# Nanobody edits against an Amphi-Trp domain-containing protein

The target is an Amphi-Trp domain-containing protein from Desulfobacteraceae bacterium IS3.

Target sequence: MSKSDKKEIHFEREMRTTEVVNYLELLIKSFKEGKIVVEQGDMLISLIPADVVAVEIEAKQKKRKAKLSIEVSWSGVDM

Starting nanobody, numbered sequentially along the chain: DVQLVESGGGLVQPGGSLRLSCAASGRSISGDVVGWFRQAPGKAREFVVAITTRGSTADAVSLEGRFTISRDNAKNTVYLQINSLRPEDTAVYYCASVRSSSGLRILVEASFDYWGQGTLVTVSS

The predicted pose of the binder on its target:
Amino acid sequence: MSKSDKKEIHFEREMRTTEVVNYLELLIKSFKEGKIVVEQGDMLISLIPADVVAVEIEAKQKKRKAKLSIEVSWSGVDM
Amino acid sequence: DVQLVESGGGLVQPGGSLRLSCAASGRSISGDVVGWFRQAPGKAREFVVAITTRGSTADAVSLEGRFTISRDNAKNTVYLQINSLRPEDTAVYYCASVRSSSGLRILVEASFDYWGQGTLVTVSS
């Protein structure tokens, strides 16, 4: 088995909230089309969400820190 | 700053194949992500396939691997091979490009800066 069977894109940076909104708007469009294509650093990953997906939402509020995360996952042919 | 011209469209029978070309001028597109979109009559333009600067590709899974994109940077040209053509593939096919960057990009129509005028593919029933 080759480790090259795995494709992965990882992206972290600080950005303005307005830029986050732009990413979310494009994700909404992509989910509505039933296909999400992500490009970074000469990598392309094409994702086709299943009709039913697993969703995990976490919201944390502390004195000086807050976090919102949304994780969406599903099974594919090679899962 | 770049002009894209598609060619190779035409009338084909179901089960046939076509190879579309996207010739670029004005600058090299070797540093661009290039995609193909299509627009069937009365429908929105939809993503077909894309290729990165180094040749990684992704397509819409609903196309069942029938569409293969390739690039020839020496000719400043990108190709779309369409196999096992079906009447549903009848559309105007567009080539589009955007400069590659270090940031993350979600590829939809709005993500591309430069567009060709399209080439018509008609699959007769």

All structures are computed, so every binding effect is a prediction rather than a measurement.

1. The predicted effect of S56D, in CDR2, on binding is neutral. Serine hydrogen-bonds to the backbone of target D42, whereas aspartate forms a salt bridge with target K7, meets M43 and bonds to the L44 backbone. The exchange appears even, and the starting design remains the parent.

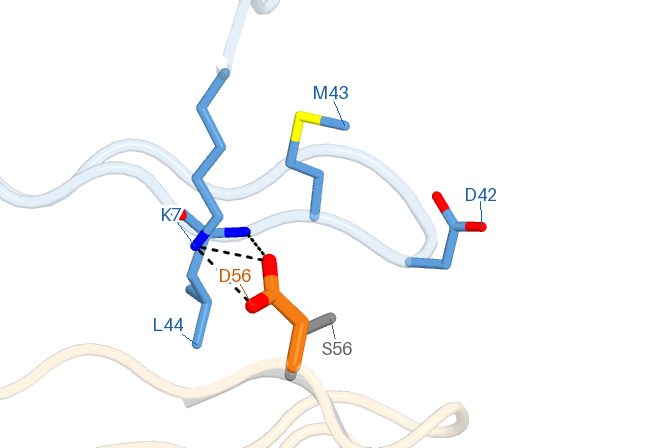
S56D beside target K7, D42, M43 and L44, with the old side chain gray, the new one orange and target residues blue. Only one of the repeated predictions is pictured each time, with dashes for its possible hydrogen bonds; some don't hold up in repeat predictions, and the text doesn't count them.

2. The prediction for V33R, in CDR1, is that binding is sharply down. Valine rests against target E39, which might seem to invite a positive charge, yet the candidate cannot be placed reliably. Arginine may be too long for the site.

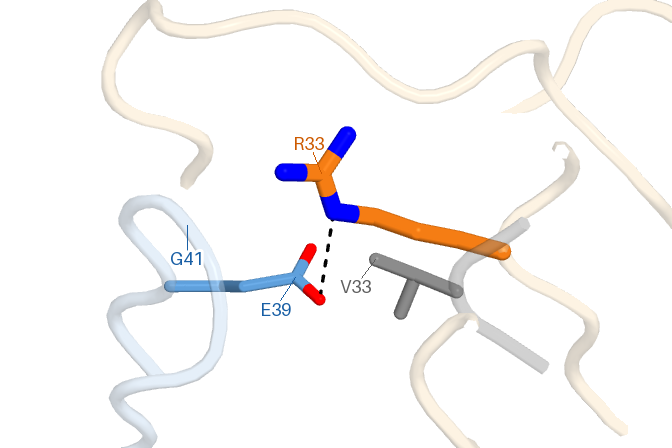
V33R near target E39 and G41.

3. For predicted binding, T52E+R54G, in CDR2, is harmful. Both original residues contact target D42, and T52 also meets target L44. The new pose is uncertain, but adding an acid and removing a base beside aspartate is plausibly unfavorable.

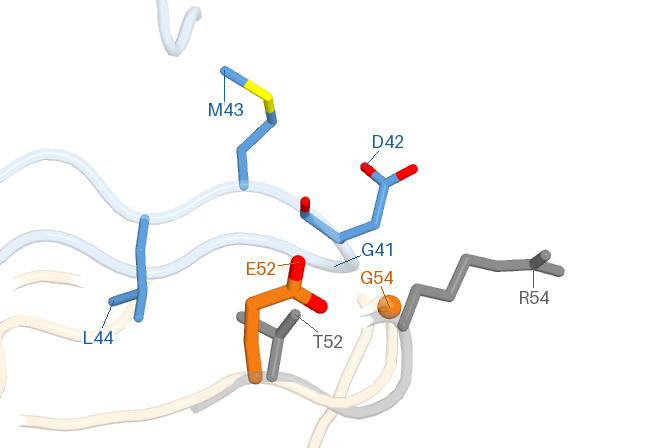
T52E+R54G beside target G41, D42, M43 and L44.

4. The modelled effect of V33L+I106F on binding is positive, and this candidate becomes the parent. L33 keeps the contact with target E39. In CDR3, isoleucine reaches only target L26 and L27, while phenylalanine adds helix residue Y23 and strand residues I36 and V38. The ring probably fills this hydrophobic surface better, although neither edit is tested alone.

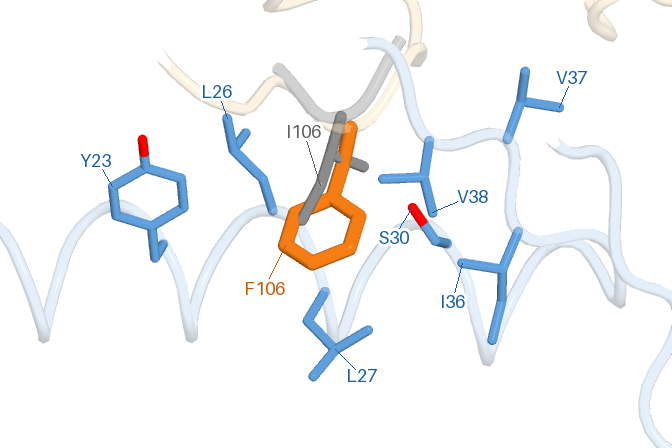
I106F among target Y23, L26, L27, I36 and V38.

5. With S56Y+G103Y, predicted binding is flat. Y56 lies against target D42 without serine's hydrogen bonds, while Y103 in CDR3 firms up a glancing contact with target F11. Gain and loss may cancel.

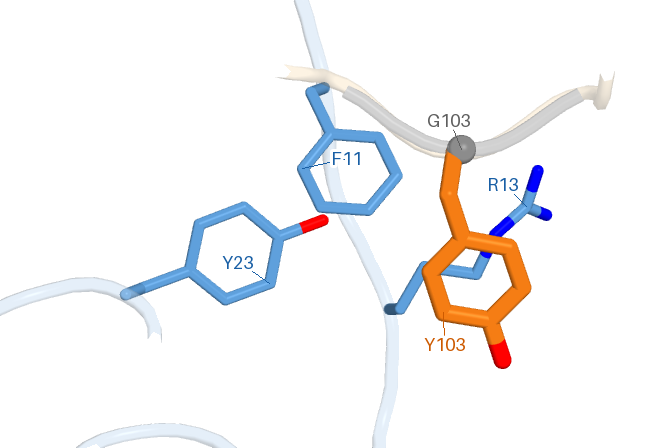
G103Y near target F11, R13 and Y23.

6. For computed binding, S101Q is inconsequential. This CDR3 serine only grazes target G41, and the longer glutamine stays similarly peripheral, brushing target E39 and G41.

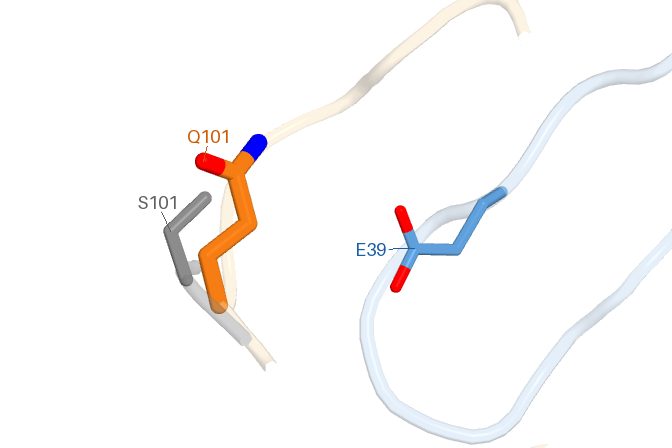
S101Q near target E39.

7. The predicted effect of L33V+R54G+S102K+F106I on binding is negative. Restoring isoleucine gives up target Y23, I36 and V38, and framework E46 loses its salt bridge to target K35. V33 and K102 have the same partners as their predecessors, while the G54 backbone bonds to target D42. Reduced hydrophobic coverage is a likely but unisolated cause.

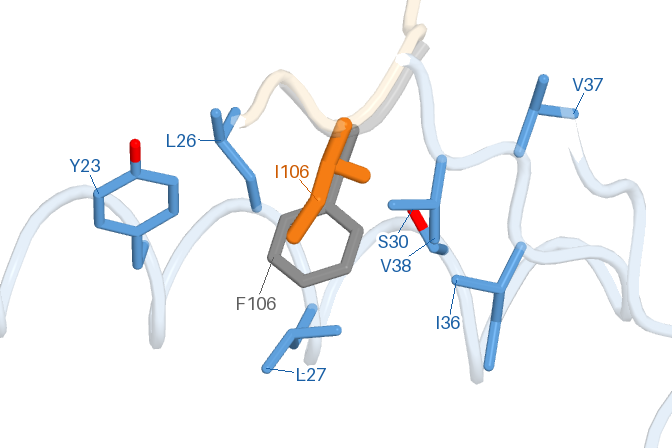
F106I among target Y23, L26, L27, I36 and V38.

8. The call for L33A+G55R+L104M+L107I is that modelled binding is far down. Alanine nearly loses target E39, R55 finds no stable partner, and binder S56 loses its bond to the target D42 backbone. M104 and I107 preserve the earlier CDR3 contacts, so suspicion falls tentatively on the other two edits.

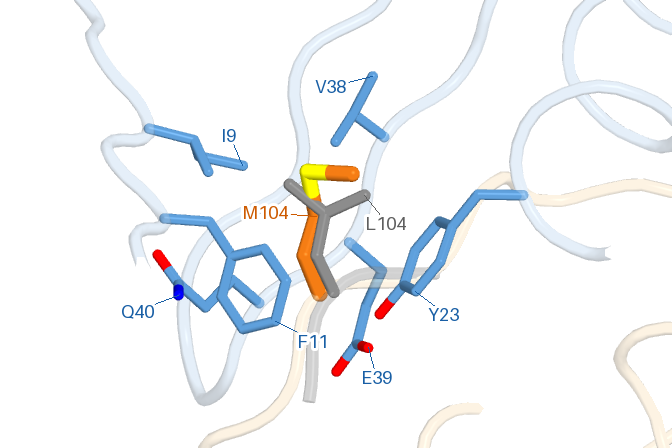
L104M among target I9, F11, Y23 and V38.

9. For predicted binding, S102N makes little difference. Serine skims target Q40, and asparagine adds only faint contacts with target F11 and R13, consistent with a position at the interface's edge.

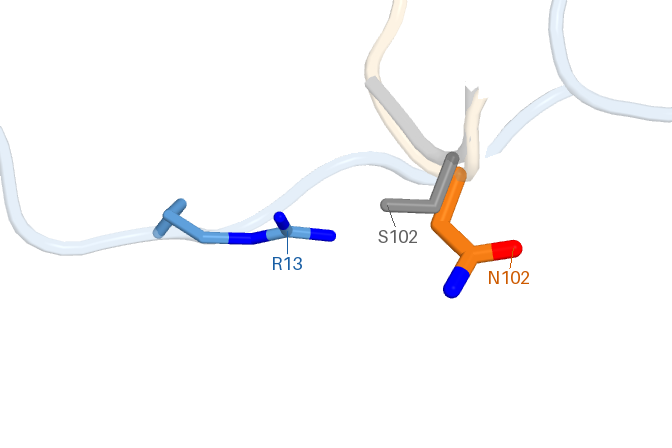
S102N near target R13.

10. The computed effect of T52L+S102I on binding is negative. Leucine touches target E39, D42 and M43 but lacks the hydroxyl to keep threonine's hydrogen bond to D42. Binder S56 also loses its bond to that residue's backbone. Since I102 stays peripheral, disturbed polar contacts in CDR2 are the likelier explanation.

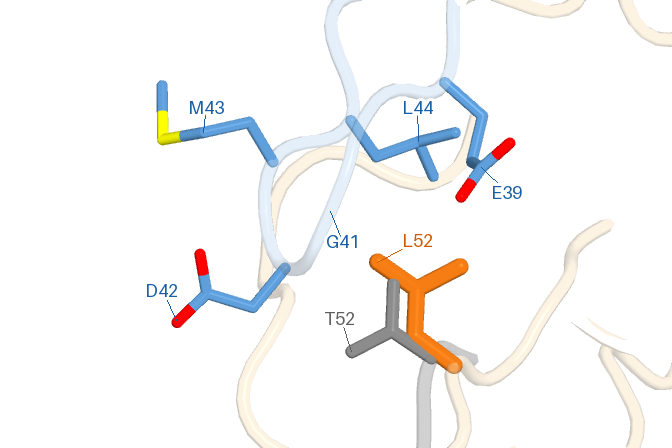
T52L beside target E39, D42, M43 and L44.

11. With T52R+G103W+F106L+L107I, predicted binding falls steeply. R52 gains a salt bridge to target E39, W103 spreads over target F11, R13, M15 and Y23, and I107 keeps the existing contacts. L106, however, retains only target L26 and L27. New contacts may not repay the lost ring, though the edits cannot be separated.

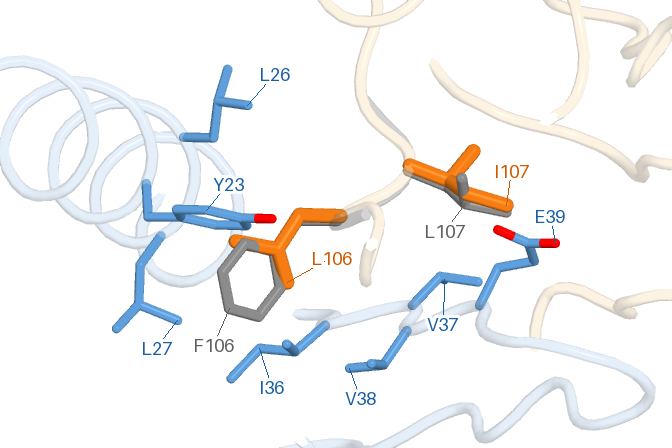
F106L+L107I among target Y23, L26, L27, V37 and E39.

12. For modelled binding, T52S+R54G+L104Y+S111K is very harmful. In the parent, T52 and R54 engage target D42, L104 nestles against target F11, Y23 and V38, and S111 grazes target L26. No dependable arrangement emerges for the candidate, so contacts cannot identify the cause.

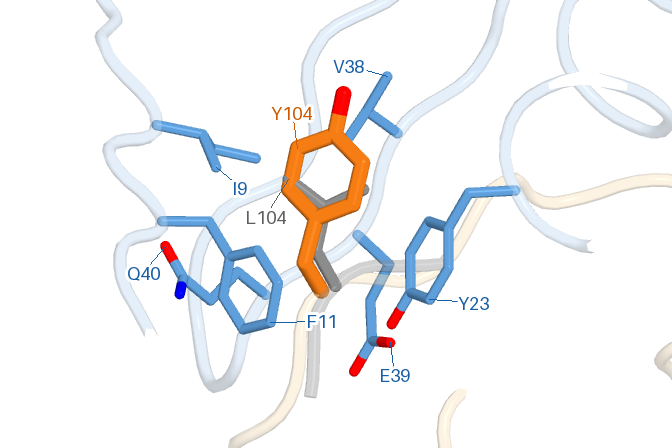
L104Y among target I9, F11, Y23 and V38.

13. The predicted effect of V108P, in CDR3, on binding is positive, and the edit is carried forward. Valine meets target S30, whereas proline lies against L26 and K29 on the same helix. Binder F47, T57 and A58 gain contacts with target K35, K7 and I45, respectively. Proline restricts the backbone and may hold the loop in a shape that seats the nanobody better.

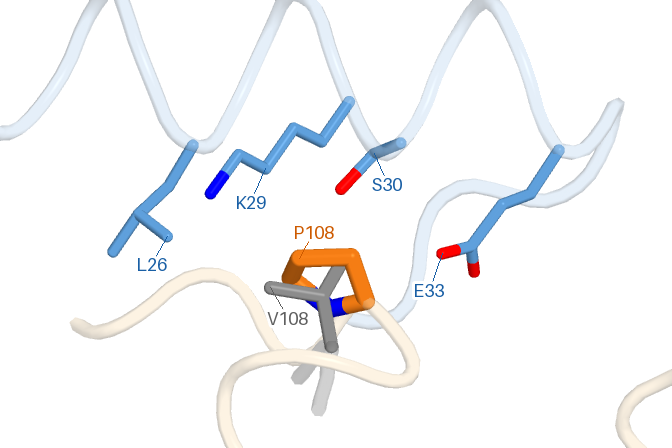
V108P beside target L26, K29, S30 and E33.

14. The prediction for S101H+L104W+R105G+E109K is that binding is down. Tryptophan lacks leucine's contact with target V38, and binder F106 loses target Y23, suggesting crowding. G105 keeps the backbone bond to target E39 but not the salt bridge. H101 has no lasting partner, and any relief of repulsion between position 109 and target E33 is insufficient.

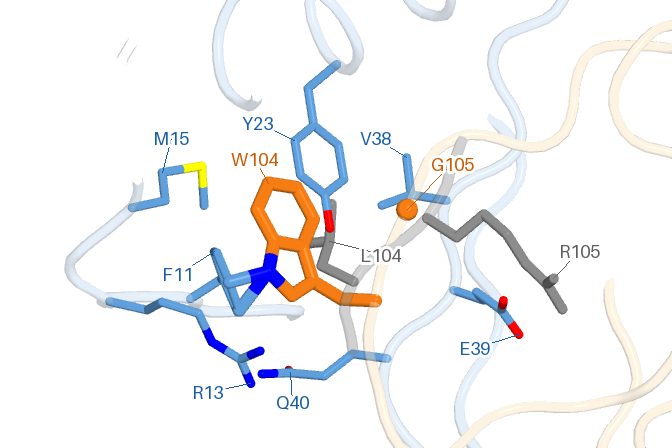
L104W+R105G among target F11, Y23, V38, E39 and Q40.

15. For computed binding, A50Y, in CDR2, is severely harmful. Alanine scarcely reaches target L44. Tyrosine contacts target V37, but binder E46 and F47 lose their polar links to target K35, as does T57 to target K7. The large ring probably wedges the surfaces apart.

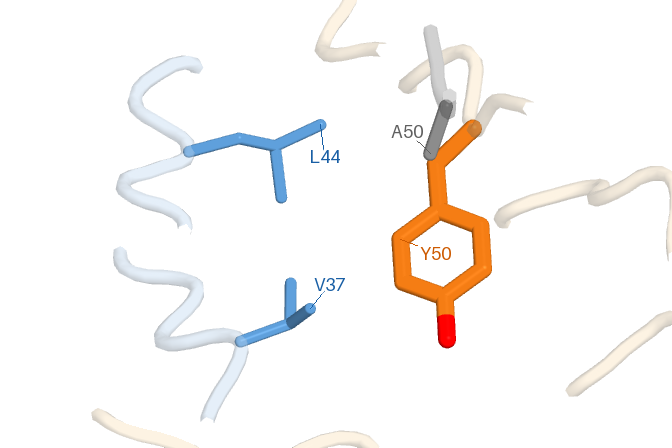
A50Y near target V37 and L44.

16. The modelled effect of S56D+S100P+L104M+R105Q on binding is positive, making this the parent. D56 again engages target K7, M43 and L44, and methionine preserves leucine's contacts. Glutamine gives up the salt bridge to target E39 but keeps the backbone bond and adds target Y23 and L26. P100 hardly meets the target, yet may orient binder S101, which now hydrogen-bonds to target E39. S56D alone is neutral in an earlier parent, and no single edit can be credited.

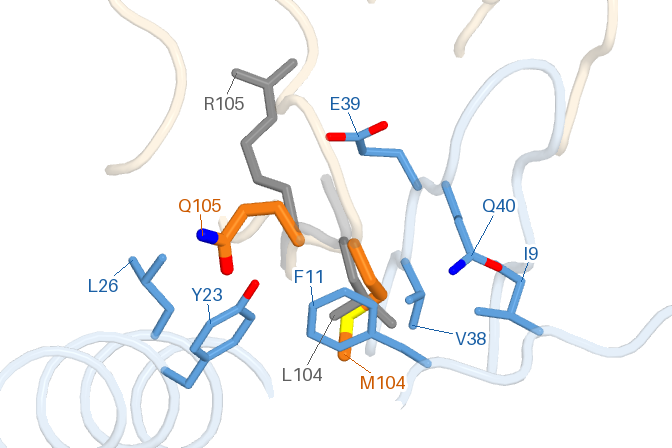
L104M+R105Q among target F11, Y23, L26, V38 and E39.

17. With M104N, predicted binding is sharply down. Methionine fits against target F11, Y23, V38 and Q40, while asparagine merely brushes target L26 and E39. Binder S101 and Q105 lose contacts too. A short polar amide seems poorly suited to this largely hydrophobic site.

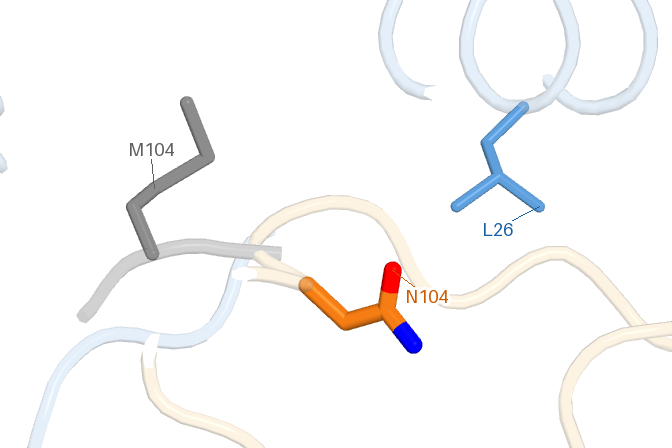
M104N near target L26, with the old binder laid onto the new pose.

18. For predicted binding, D56L+F106D+L107Q+E109N is very harmful. The edits remove the acid paired with target K7 and the one beside target E33, and make two hydrophobic CDR3 residues polar. The resulting pose is unreliable, but burying aspartate in phenylalanine's place is expected to be costly.

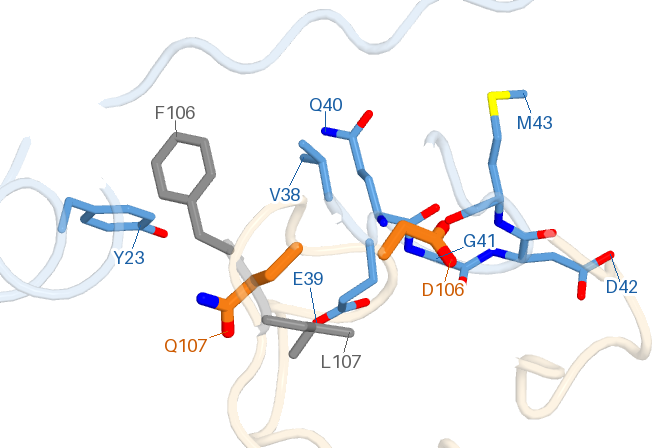
F106D+L107Q laid onto the earlier design's pose, with target Y23, V38, E39 and Q40.

19. The computed effect of D56W on binding is negative. Tryptophan leans on target D42 and forfeits aspartate's links to target K7, M43 and L44. Those interactions may matter in this parent, although serine, aspartate and tyrosine show little difference in earlier ones.

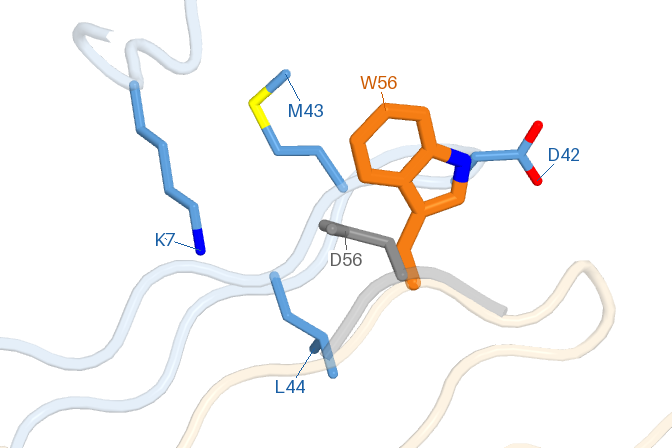
D56W beside target K7, D42, M43 and L44.

The best design is candidate 16, which carries V33L+S56D+S100P+L104M+R105Q+I106F+V108P and is predicted to bind far better than the start.

Final sequence: DVQLVESGGGLVQPGGSLRLSCAASGRSISGDLVGWFRQAPGKAREFVVAITTRGDTADAVSLEGRFTISRDNAKNTVYLQINSLRPEDTAVYYCASVRPSSGMQFLPEASFDYWGQGTLVTVSS

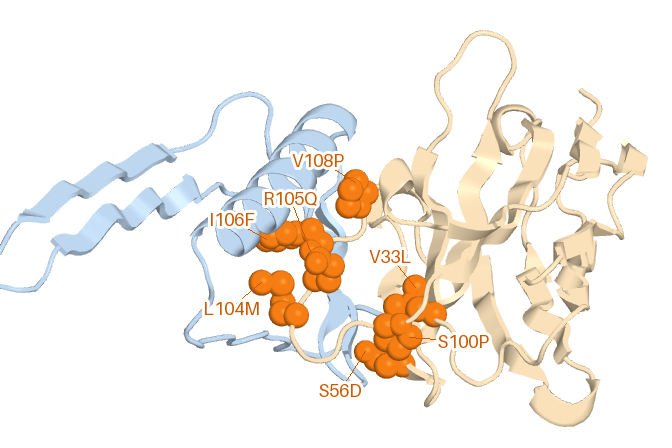
The final complex, with the target pale blue, the binder pale orange and side chains that differ from the start as orange spheres.

The predictions favor a CDR3 that covers the hydrophobic surface between the target's helix and strand. This means leucine or methionine at 104, probably phenylalanine at 106, and proline at 108. The backbones of binder 105 and 107 pair with target E39 and V37, and glutamine serves at 105 without a salt bridge. Around this core, the favored binder has leucine at 33, threonine at 52 and arginine at 54 near target D42, aspartate at 56 facing target K7, and framework E46 and F47 against target K35.

The predictions argue most directly against arginine at 33, a bulky ring at 50, a short polar residue at 104 and, less strongly, tryptophan at 56. Larger side chains at 52 appear only in losing combinations, and enlarging binder positions 101 to 103 brings no evident gain.